# Editing a minibinder against Tsr1

The target is the Bms1-type G domain of ribosome biogenesis protein Tsr1 from Schizosaccharomyces pombe.

Target sequence: APKVITIVPLCNNVDSWNVLTNLLRSIDPEASLPKFDKDSISYSTTIDRFKQNLLFLLPKREFYSLIDACKVSDYVIFVLSAVQEVDEFGELIVRTTQGQGISSVLSMVHDLSEVDSLKTRNEVKKSLQSFMNFFFSDQERVFAADVSQDALNVMRALCTSHPR

Starting binder: SLKAYYIALLIELSGIDPSDPDEVEKELEKFLSIREELREILENGKDDSDEELEKKFDELQKKVEKEMHPKVAEYLKPVLKQVAVIKKVRRNR

The predicted pose of the binder on its target:
Amino acid sequence: APKVITIVPLCNNVDSWNVLTNLLRSIDPEASLPKFDKDSISYSTTIDRFKQNLLFLLPKREFYSLIDACKVSDYVIFVLSAVQEVDEFGELIVRTTQGQGISSVLSMVHDLSEVDSLKTRNEVKKSLQSFMNFFFSDQERVFAADVSQDALNVMRALCTSHPR
Amino acid sequence: SLKAYYIALLIELSGIDPSDPDEVEKELEKFLSIREELREILENGKDDSDEELEKKFDELQKKVEKEMHPKVAEYLKPVLKQVAVIKKVRRNR
Repeated sequence: APKVITIVPLCNNVDSWNVLTNLLRSIDPEASLPKFDKDSISYSTTIDRFKQNLLFLLPKREFYSLIDACKVSDYVIFVLSAVQEVDEFGELIVRTTQGQGISSVLSMVHDLSEVDSLKTRNEVKKSLQSFMNFFFSDQERVFAADVSQDALNVMRALCTSHPR
Repeated sequence: SLKAYYIALLIELSGIDPSDPDEVEKELEKFLSIREELREILENGKDDSDEELEKKFDELQKKVEKEMHPKVAEYLKPVLKQVAVIKKVRRNR
């Protein structure tokens, strides 16, 4: 059976399909997704390098859609932004999923490359890591969605780790 | 709703008696006041220097620590901190 992963945008400027594309391109730089269909909510793939079948759920940014997808997932990837704060809706989503007791959480940040200074990028990553760690105490890192090596590290974790 | 979520959060974190509507209302009003002040800081960020903005966030954090139950303050700390950091990044782009 495939590992099921939900991508959850915590900020209203996060493009979950772009995050998925970056994850796929970390394995195959030539990967592209078919033209996006606004009604599409999932994407299946096999990662030959790790011999793993993955099912990504990309629900619309709507409370019940996100919460229901998280309930059936082996992993949840929360995606924050370097240039847009987590709003009250994102806060509600994180808290609700925390209360559900989901097994495995990964954290990513969108748009980190738009921040010019390395010092400021590190400050952003620390702040967002601290935020996610408050809700999920094992969150030691926030991975940059637009950095190829970080995306690869996330894909490796999805493929080789055991969810709870 | 968002209001129902906040009530549930306050009951969980601060142990207020859910059957005491006056206590619930008091704690909720304090919490909403903090959230409204945060929204005002974000709205005014265009006109503030980085130092003025940082001072406003620091003052809000002190208000939270003074007025809210310690566990509610612990919850709000990372919430307010990420807002402060990201807002500074947004306005300097």

All structures and outcomes here are computational predictions about the interface, not measurements.

## Y75H

The binder bearing Y75H is predicted to stick to the target far worse than the starting design, which remains the incumbent. On binder helix 4, Tyr75 hydrogen-bonds to target Glu91 and lies against target Phe134 and Phe135. Histidine still meets the phenylalanines but loses Glu91. Its smaller, more polar ring probably suits this hydrophobic patch poorly.

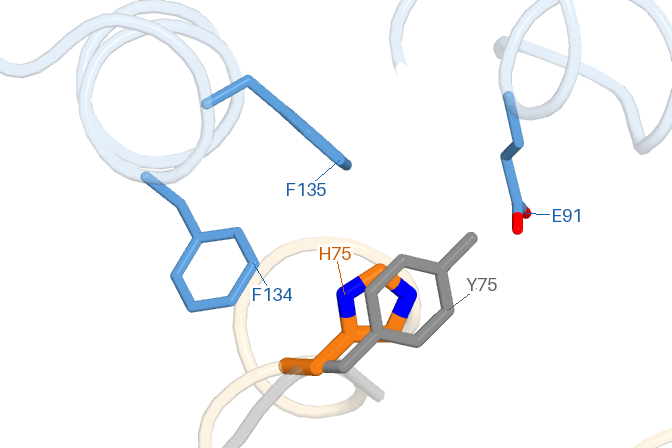
Y75H, with the old side chain in gray, the new one in orange, and target Glu91, Phe134 and Phe135 in blue. Each close-up shows one of several predicted models, with close polar atoms joined by dashes; the description keeps to bonds found in a majority of the models.

## V79H+V83R+I86Y

The V79H+V83R+I86Y variant is predicted to leave the binder far less able to bind. In the incumbent's helix 4, Val79 meets target Glu91, Val83 meets target Glu85, and Ile86 rests on the target loop from Ala82 to Glu85. The variant cannot be placed reliably, so its contacts are unknown. Larger, more polar side chains may crowd this face.

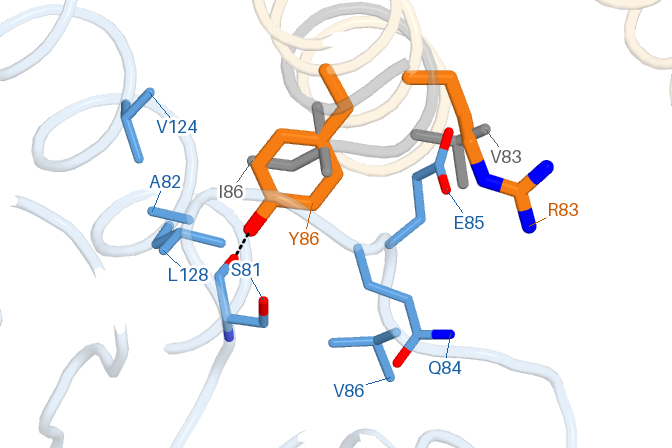
I86Y and V83R near target Ala82, Gln84, Glu85, Val86 and Val124.

## E12K+D47N+L80M

With E12K+D47N+L80M, the binder is expected to bind far less tightly. Glu12 on binder helix 1 forms a salt bridge with target Arg95, whereas Lys12 finds no lasting partner. Binder positions 47 and 80 make no stable target contact before or after. A positive charge near the arginine is a plausible cause, although the other edits could act through the fold.

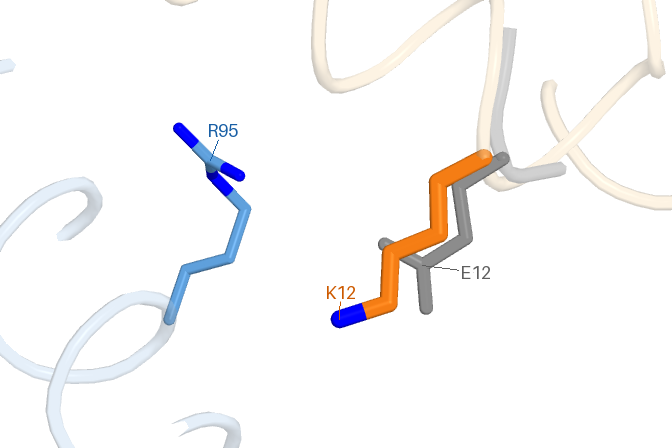
E12K and target Arg95.

## Y5I+Y75F+Q82R

The binder bearing Y5I+Y75F+Q82R is predicted to stick far worse than the incumbent. Besides binder Tyr75, it replaces Tyr5, which lies on target Leu92 and Arg95, and Gln82, which hydrogen-bonds to the backbone of target Val86. Arginine may be too long for the glutamine's site, but no dependable bound arrangement emerges to show this.

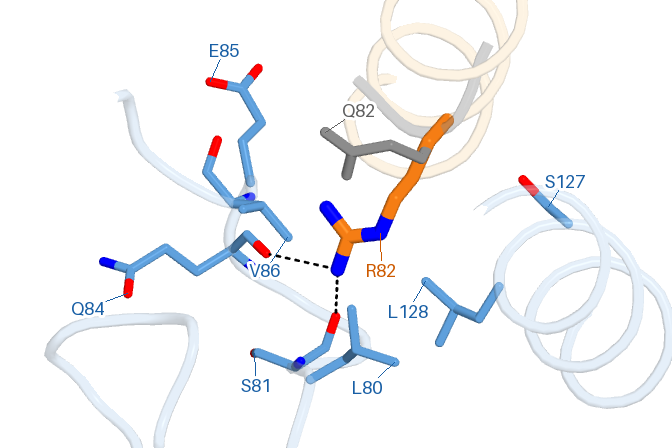
Q82R among target Gln84, Glu85, Val86, Ser127 and Leu128.

## Y5F+P78L+R90N

The Y5F+P78L+R90N variant is modelled as better able to bind, and it becomes the incumbent. Binder Phe5 keeps the tyrosine's partners and adds target Glu91. Binder Leu78 lies against target Ser130 and Phe134, and removing the proline may steady helix 4. Binder Asn90 trades a salt bridge with target Glu85 for a hydrogen bond to the backbone of target Val83. The edits arrive together, so none can take sole credit.

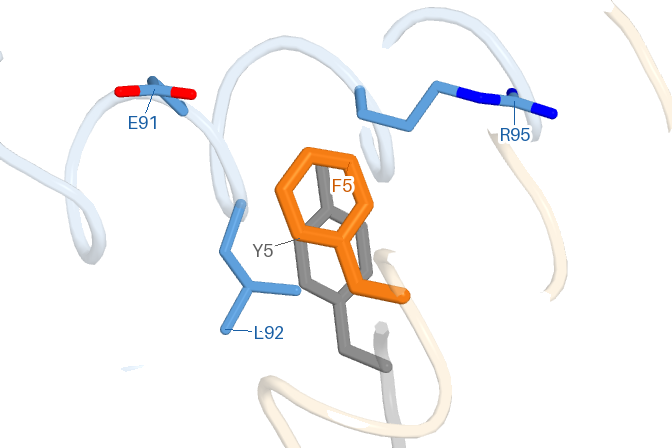
Y5F beside target Glu91, Leu92 and Arg95.

## V79H+K81Y+V83N

With V79H+K81Y+V83N, the binder is expected to bind less tightly, so the incumbent stays. Binder position 81 exchanges a salt bridge with target Glu123 for contact with target Ser127. His79 only grazes the target, while Asn83 keeps the contact with target Glu85. Elsewhere, binder Tyr6, Arg35 and Arg39 lose their polar links to target Glu88, which may contribute to the decline.

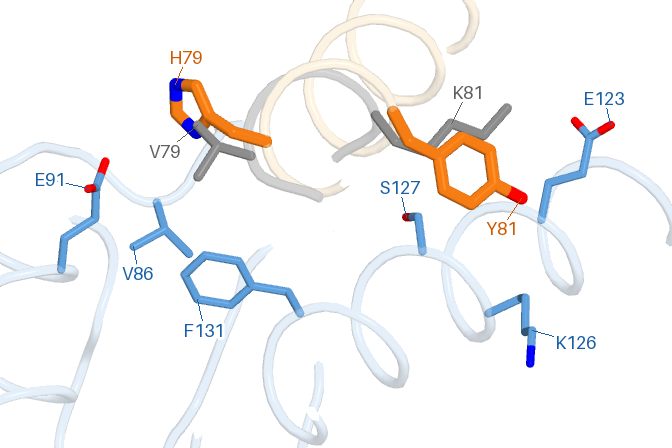
K81Y and V79H with target Val86, Glu91, Glu123 and Ser127.

## L42K+K81N+V83A

The binder bearing L42K+K81N+V83A is predicted to stick slightly better, and these edits are carried forward. On binder helix 2, Leu42 hardly reaches target Glu85, but Lys42 lies along it and forms a salt bridge. The smaller binder Ala83 draws back from that glutamate. Binder Asn81 hydrogen-bonds to target Ser127, replacing the bridge to target Glu123. These trades may partly cancel.

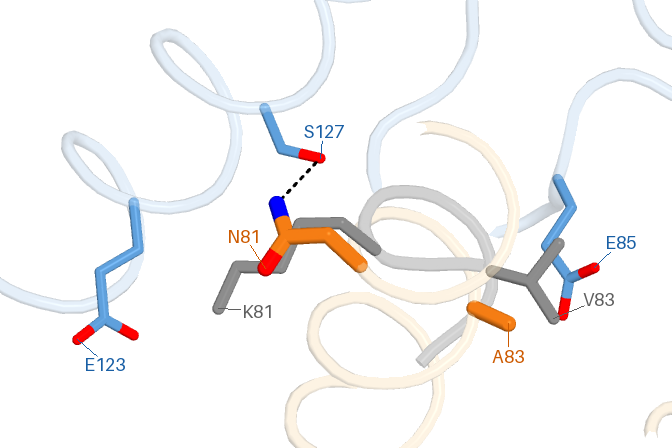
K81N and V83A with target Glu85, Glu123 and Ser127.

## Y6F+Y75F+A83V

The Y6F+Y75F+A83V variant is predicted to leave the binder about as able to bind, and it is not kept. Binder Phe6 and Val83 make fuller contact with target Glu88 and Glu85, respectively. Binder Phe75 loses the hydrogen bond to target Glu91 but still covers target Phe134 and Phe135. Set beside Y75H, this suggests that the hydrophobic ring matters more than the hydroxyl, though the other edits could mask a cost.

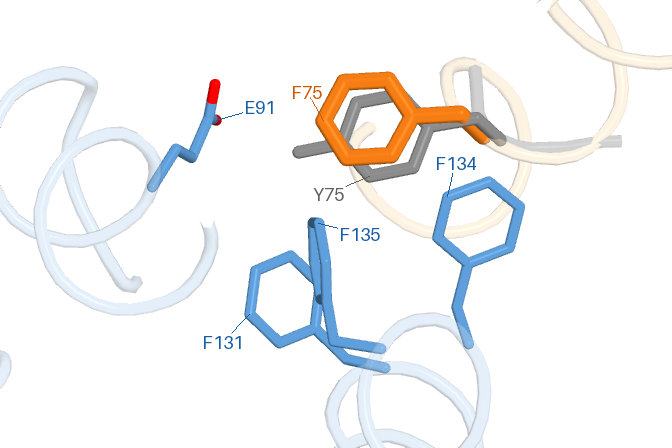
Y75F with target Glu91, Phe131, Phe134 and Phe135.

## Y6M+K42V+L80V

With Y6M+K42V+L80V, the binder is expected to bind about as tightly, and the incumbent stands. Binder Met6 settles against target Glu88, Val42 gives up the salt bridge to target Glu85, and position 80 still has no lasting target contact. Either that bridge is worth little or the other changes offset its loss.

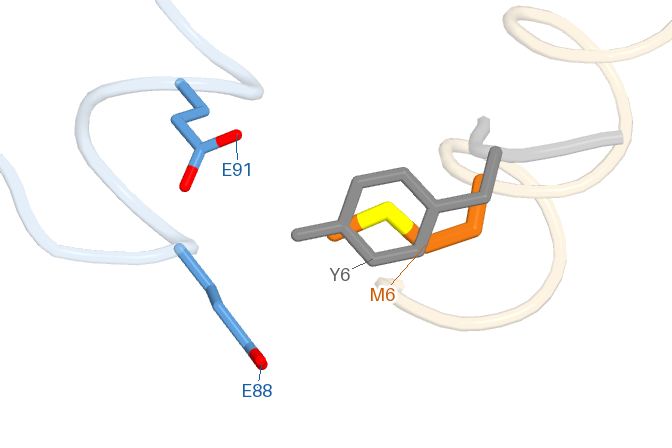
Y6M beside target Glu88 and Glu91.

## L78V+I86D+R93Y

The binder bearing L78V+I86D+R93Y is predicted to stick far worse than the incumbent. Binder Ile86 spans the target loop from Ala82 to Glu85. Asp86 retains only target Glu85, bonding to its backbone but bringing like charges together. Repulsion and lost packing are likely costs. Binder Val78 also loses target Phe134, and Tyr93 replaces a salt bridge to target Glu114 with a hydrogen bond.

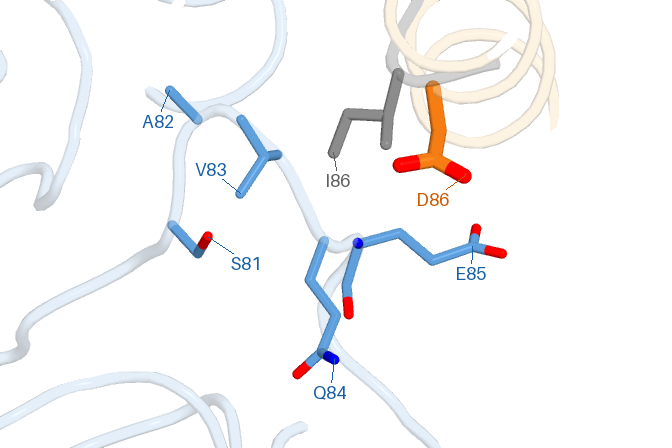
I86D against the target stretch from Ser81 to Glu85.

## L38A+A83V+N90R

The L38A+A83V+N90R variant is modelled as slightly less able to bind and is dropped. Binder Arg90 keeps the hydrogen bond to the backbone of target Val83, and the binder's own Val83 restores fuller contact with target Glu85. Binder position 38 has no stable target contact, though nearby Arg35 loses its bridge to target Glu88. The contacts give no clear explanation.

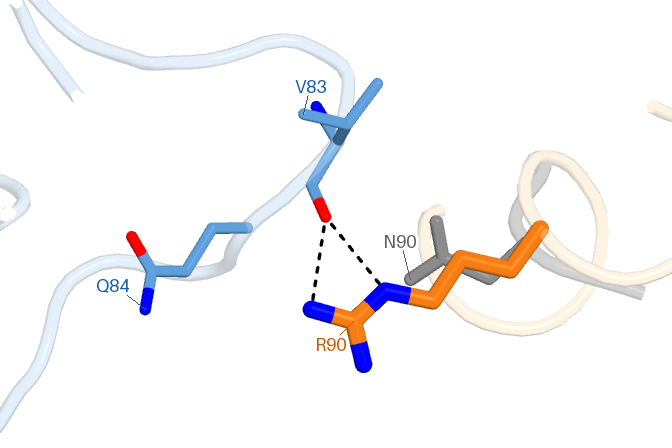
N90R beside target Val83 and Gln84.

## Y75F+Q82Y+A83F

With Y75F+Q82Y+A83F, the binder is expected to bind far less tightly. Binder Tyr82 still hydrogen-bonds to the backbone of target Val86 and adds target Phe131, while Phe83 leans on target Glu85. Hydrogen bonds from binder positions 75 and 82 to target Glu91 and Ser127 disappear. Since Y75F is tolerated in another combination, the bulk at 82 and 83 is the likelier problem.

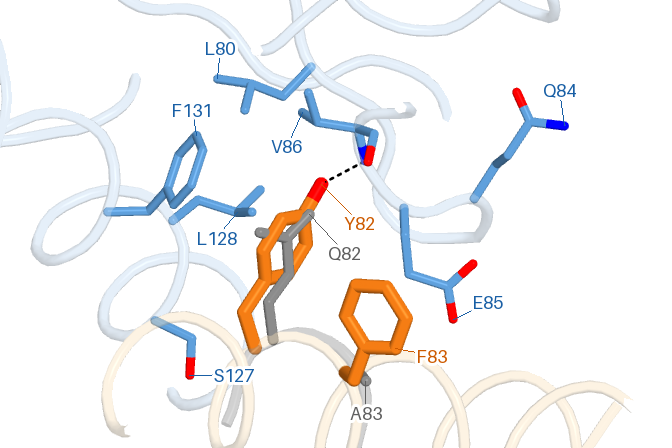
Q82Y and A83F near target Glu85, Val86, Ser127, Leu128 and Phe131.

## L9F

The binder bearing L9F is predicted to stick better, and it becomes the incumbent. On binder helix 1, Leu9 only brushes target Arg95. Phe9 lies against that arginine and reaches target Phe134 and Phe135, probably extending the aromatic cluster around binder Tyr75. Binder Tyr6 also gains a hydrogen bond to target Glu91. Here the improvement can be assigned to one edit.

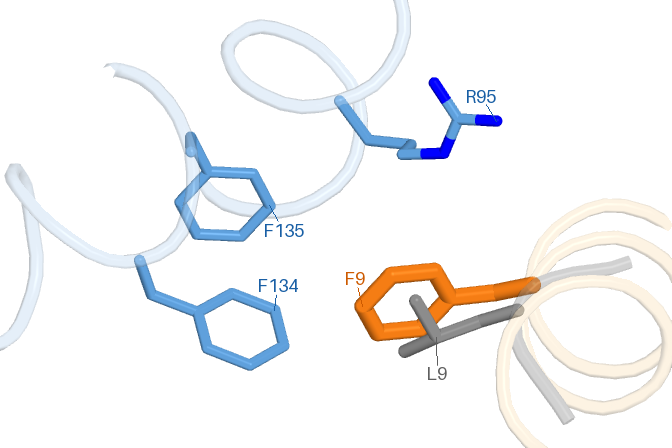
L9F with target Arg95, Phe134 and Phe135.

## Q61M

The Q61M variant is predicted to leave the binder about as able to bind, and it is not adopted. Neither side chain at this site on binder helix 3 engages the target. Some distant contacts lapse, including the bridge from binder Glu12 to target Arg95, which suggests that losing this bridge costs little by itself.

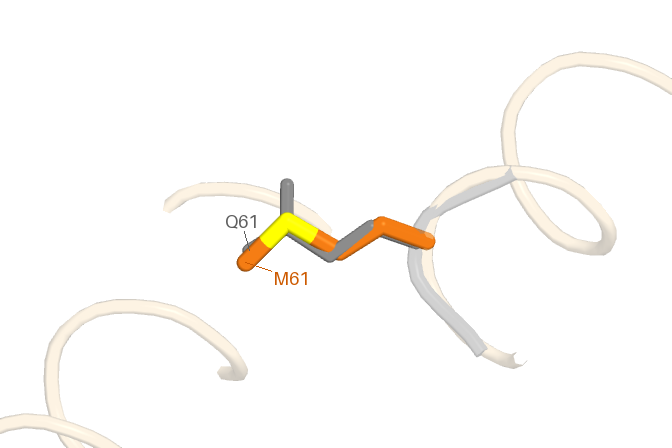
Q61M, with no target residue near enough to draw.

## R35Y+Y75E+Q82M

With R35Y+Y75E+Q82M, the binder is expected to bind less tightly than the incumbent. Binder Tyr35 turns a salt bridge with target Glu91 into a hydrogen bond. Binder Glu75 pairs with target Arg95 but puts negative charge beside target Glu91 and the phenylalanines. The side chain of binder Met82 cannot maintain the hydrogen bond to the backbone of target Val86. Any of these may contribute.

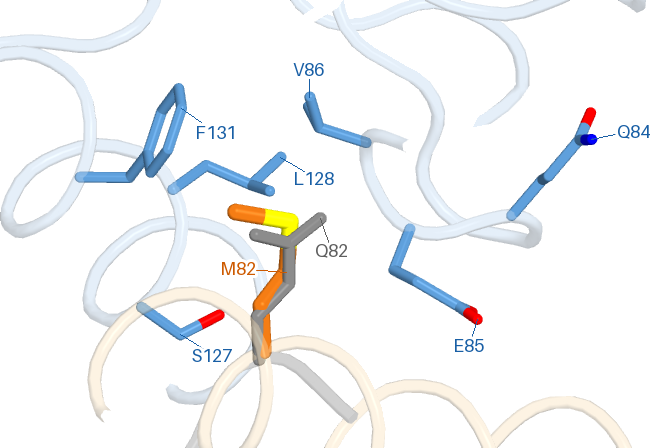
Q82M among target Glu85, Val86, Ser127, Leu128 and Phe131.

## E12D+E74I+K88Q

The binder bearing E12D+E74I+K88Q is predicted to stick about as well as the incumbent, which stays. Binder Asp12 preserves the bridge to target Arg95, and Ile74 touches target Phe134 as the glutamate does. Binder Gln88 loses the bridge to target Glu123, so that pairing may be dispensable.

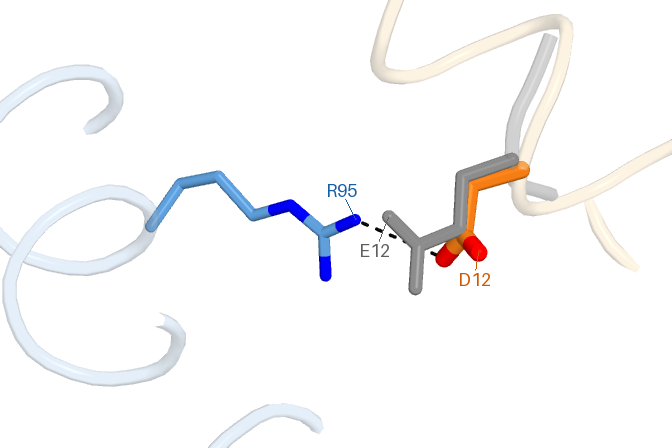
E12D and target Arg95.

## Y5F+L9F+L42K+P78L+K81N+V83A+R90N

The best design combines these retained edits and is predicted to bind far better than the start, with a confidently modelled interface.

Final binder: SLKAFYIAFLIELSGIDPSDPDEVEKELEKFLSIREELREIKENGKDDSDEELEKKFDELQKKVEKEMHPKVAEYLKLVLNQAAVIKKVNRNR

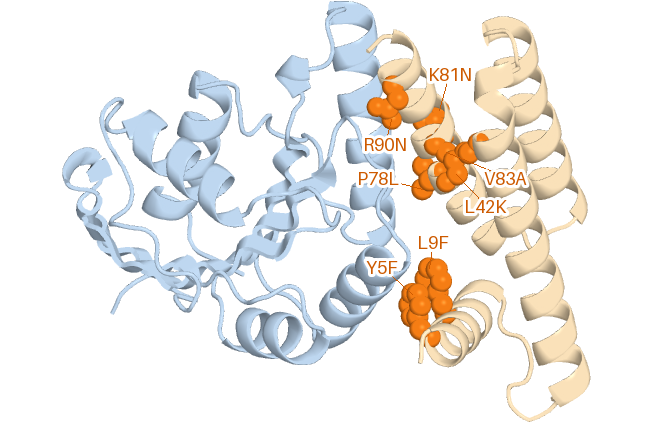
The final complex, with the target in pale blue, the binder in pale orange and side chains that differ from the start as orange spheres.

## What this target wants

The predictions favor an interface carried by binder helices 1 and 4. Hydrophobic aromatic rings suit binder positions 9 and 75, facing target Phe134 and Phe135, and single edits support both choices. Binder Phe5, Leu78 and Asn90 are favored as a group, as are Lys42, Asn81 and Ala83, more weakly.

Along the target loop from Ala82 to Val86, the models favor keeping binder Gln82 for its hydrogen bond to the backbone and Ile86 for nonpolar packing. They also favor an acidic side chain at binder position 12, opposite target Arg95. These preferences are inferred from combined edits.

The predictions argue against histidine or glutamate at binder position 75, and against combinations that put lysine at 12, histidine at 79, bulky residues at 82 and 83, or aspartate or tyrosine at 86.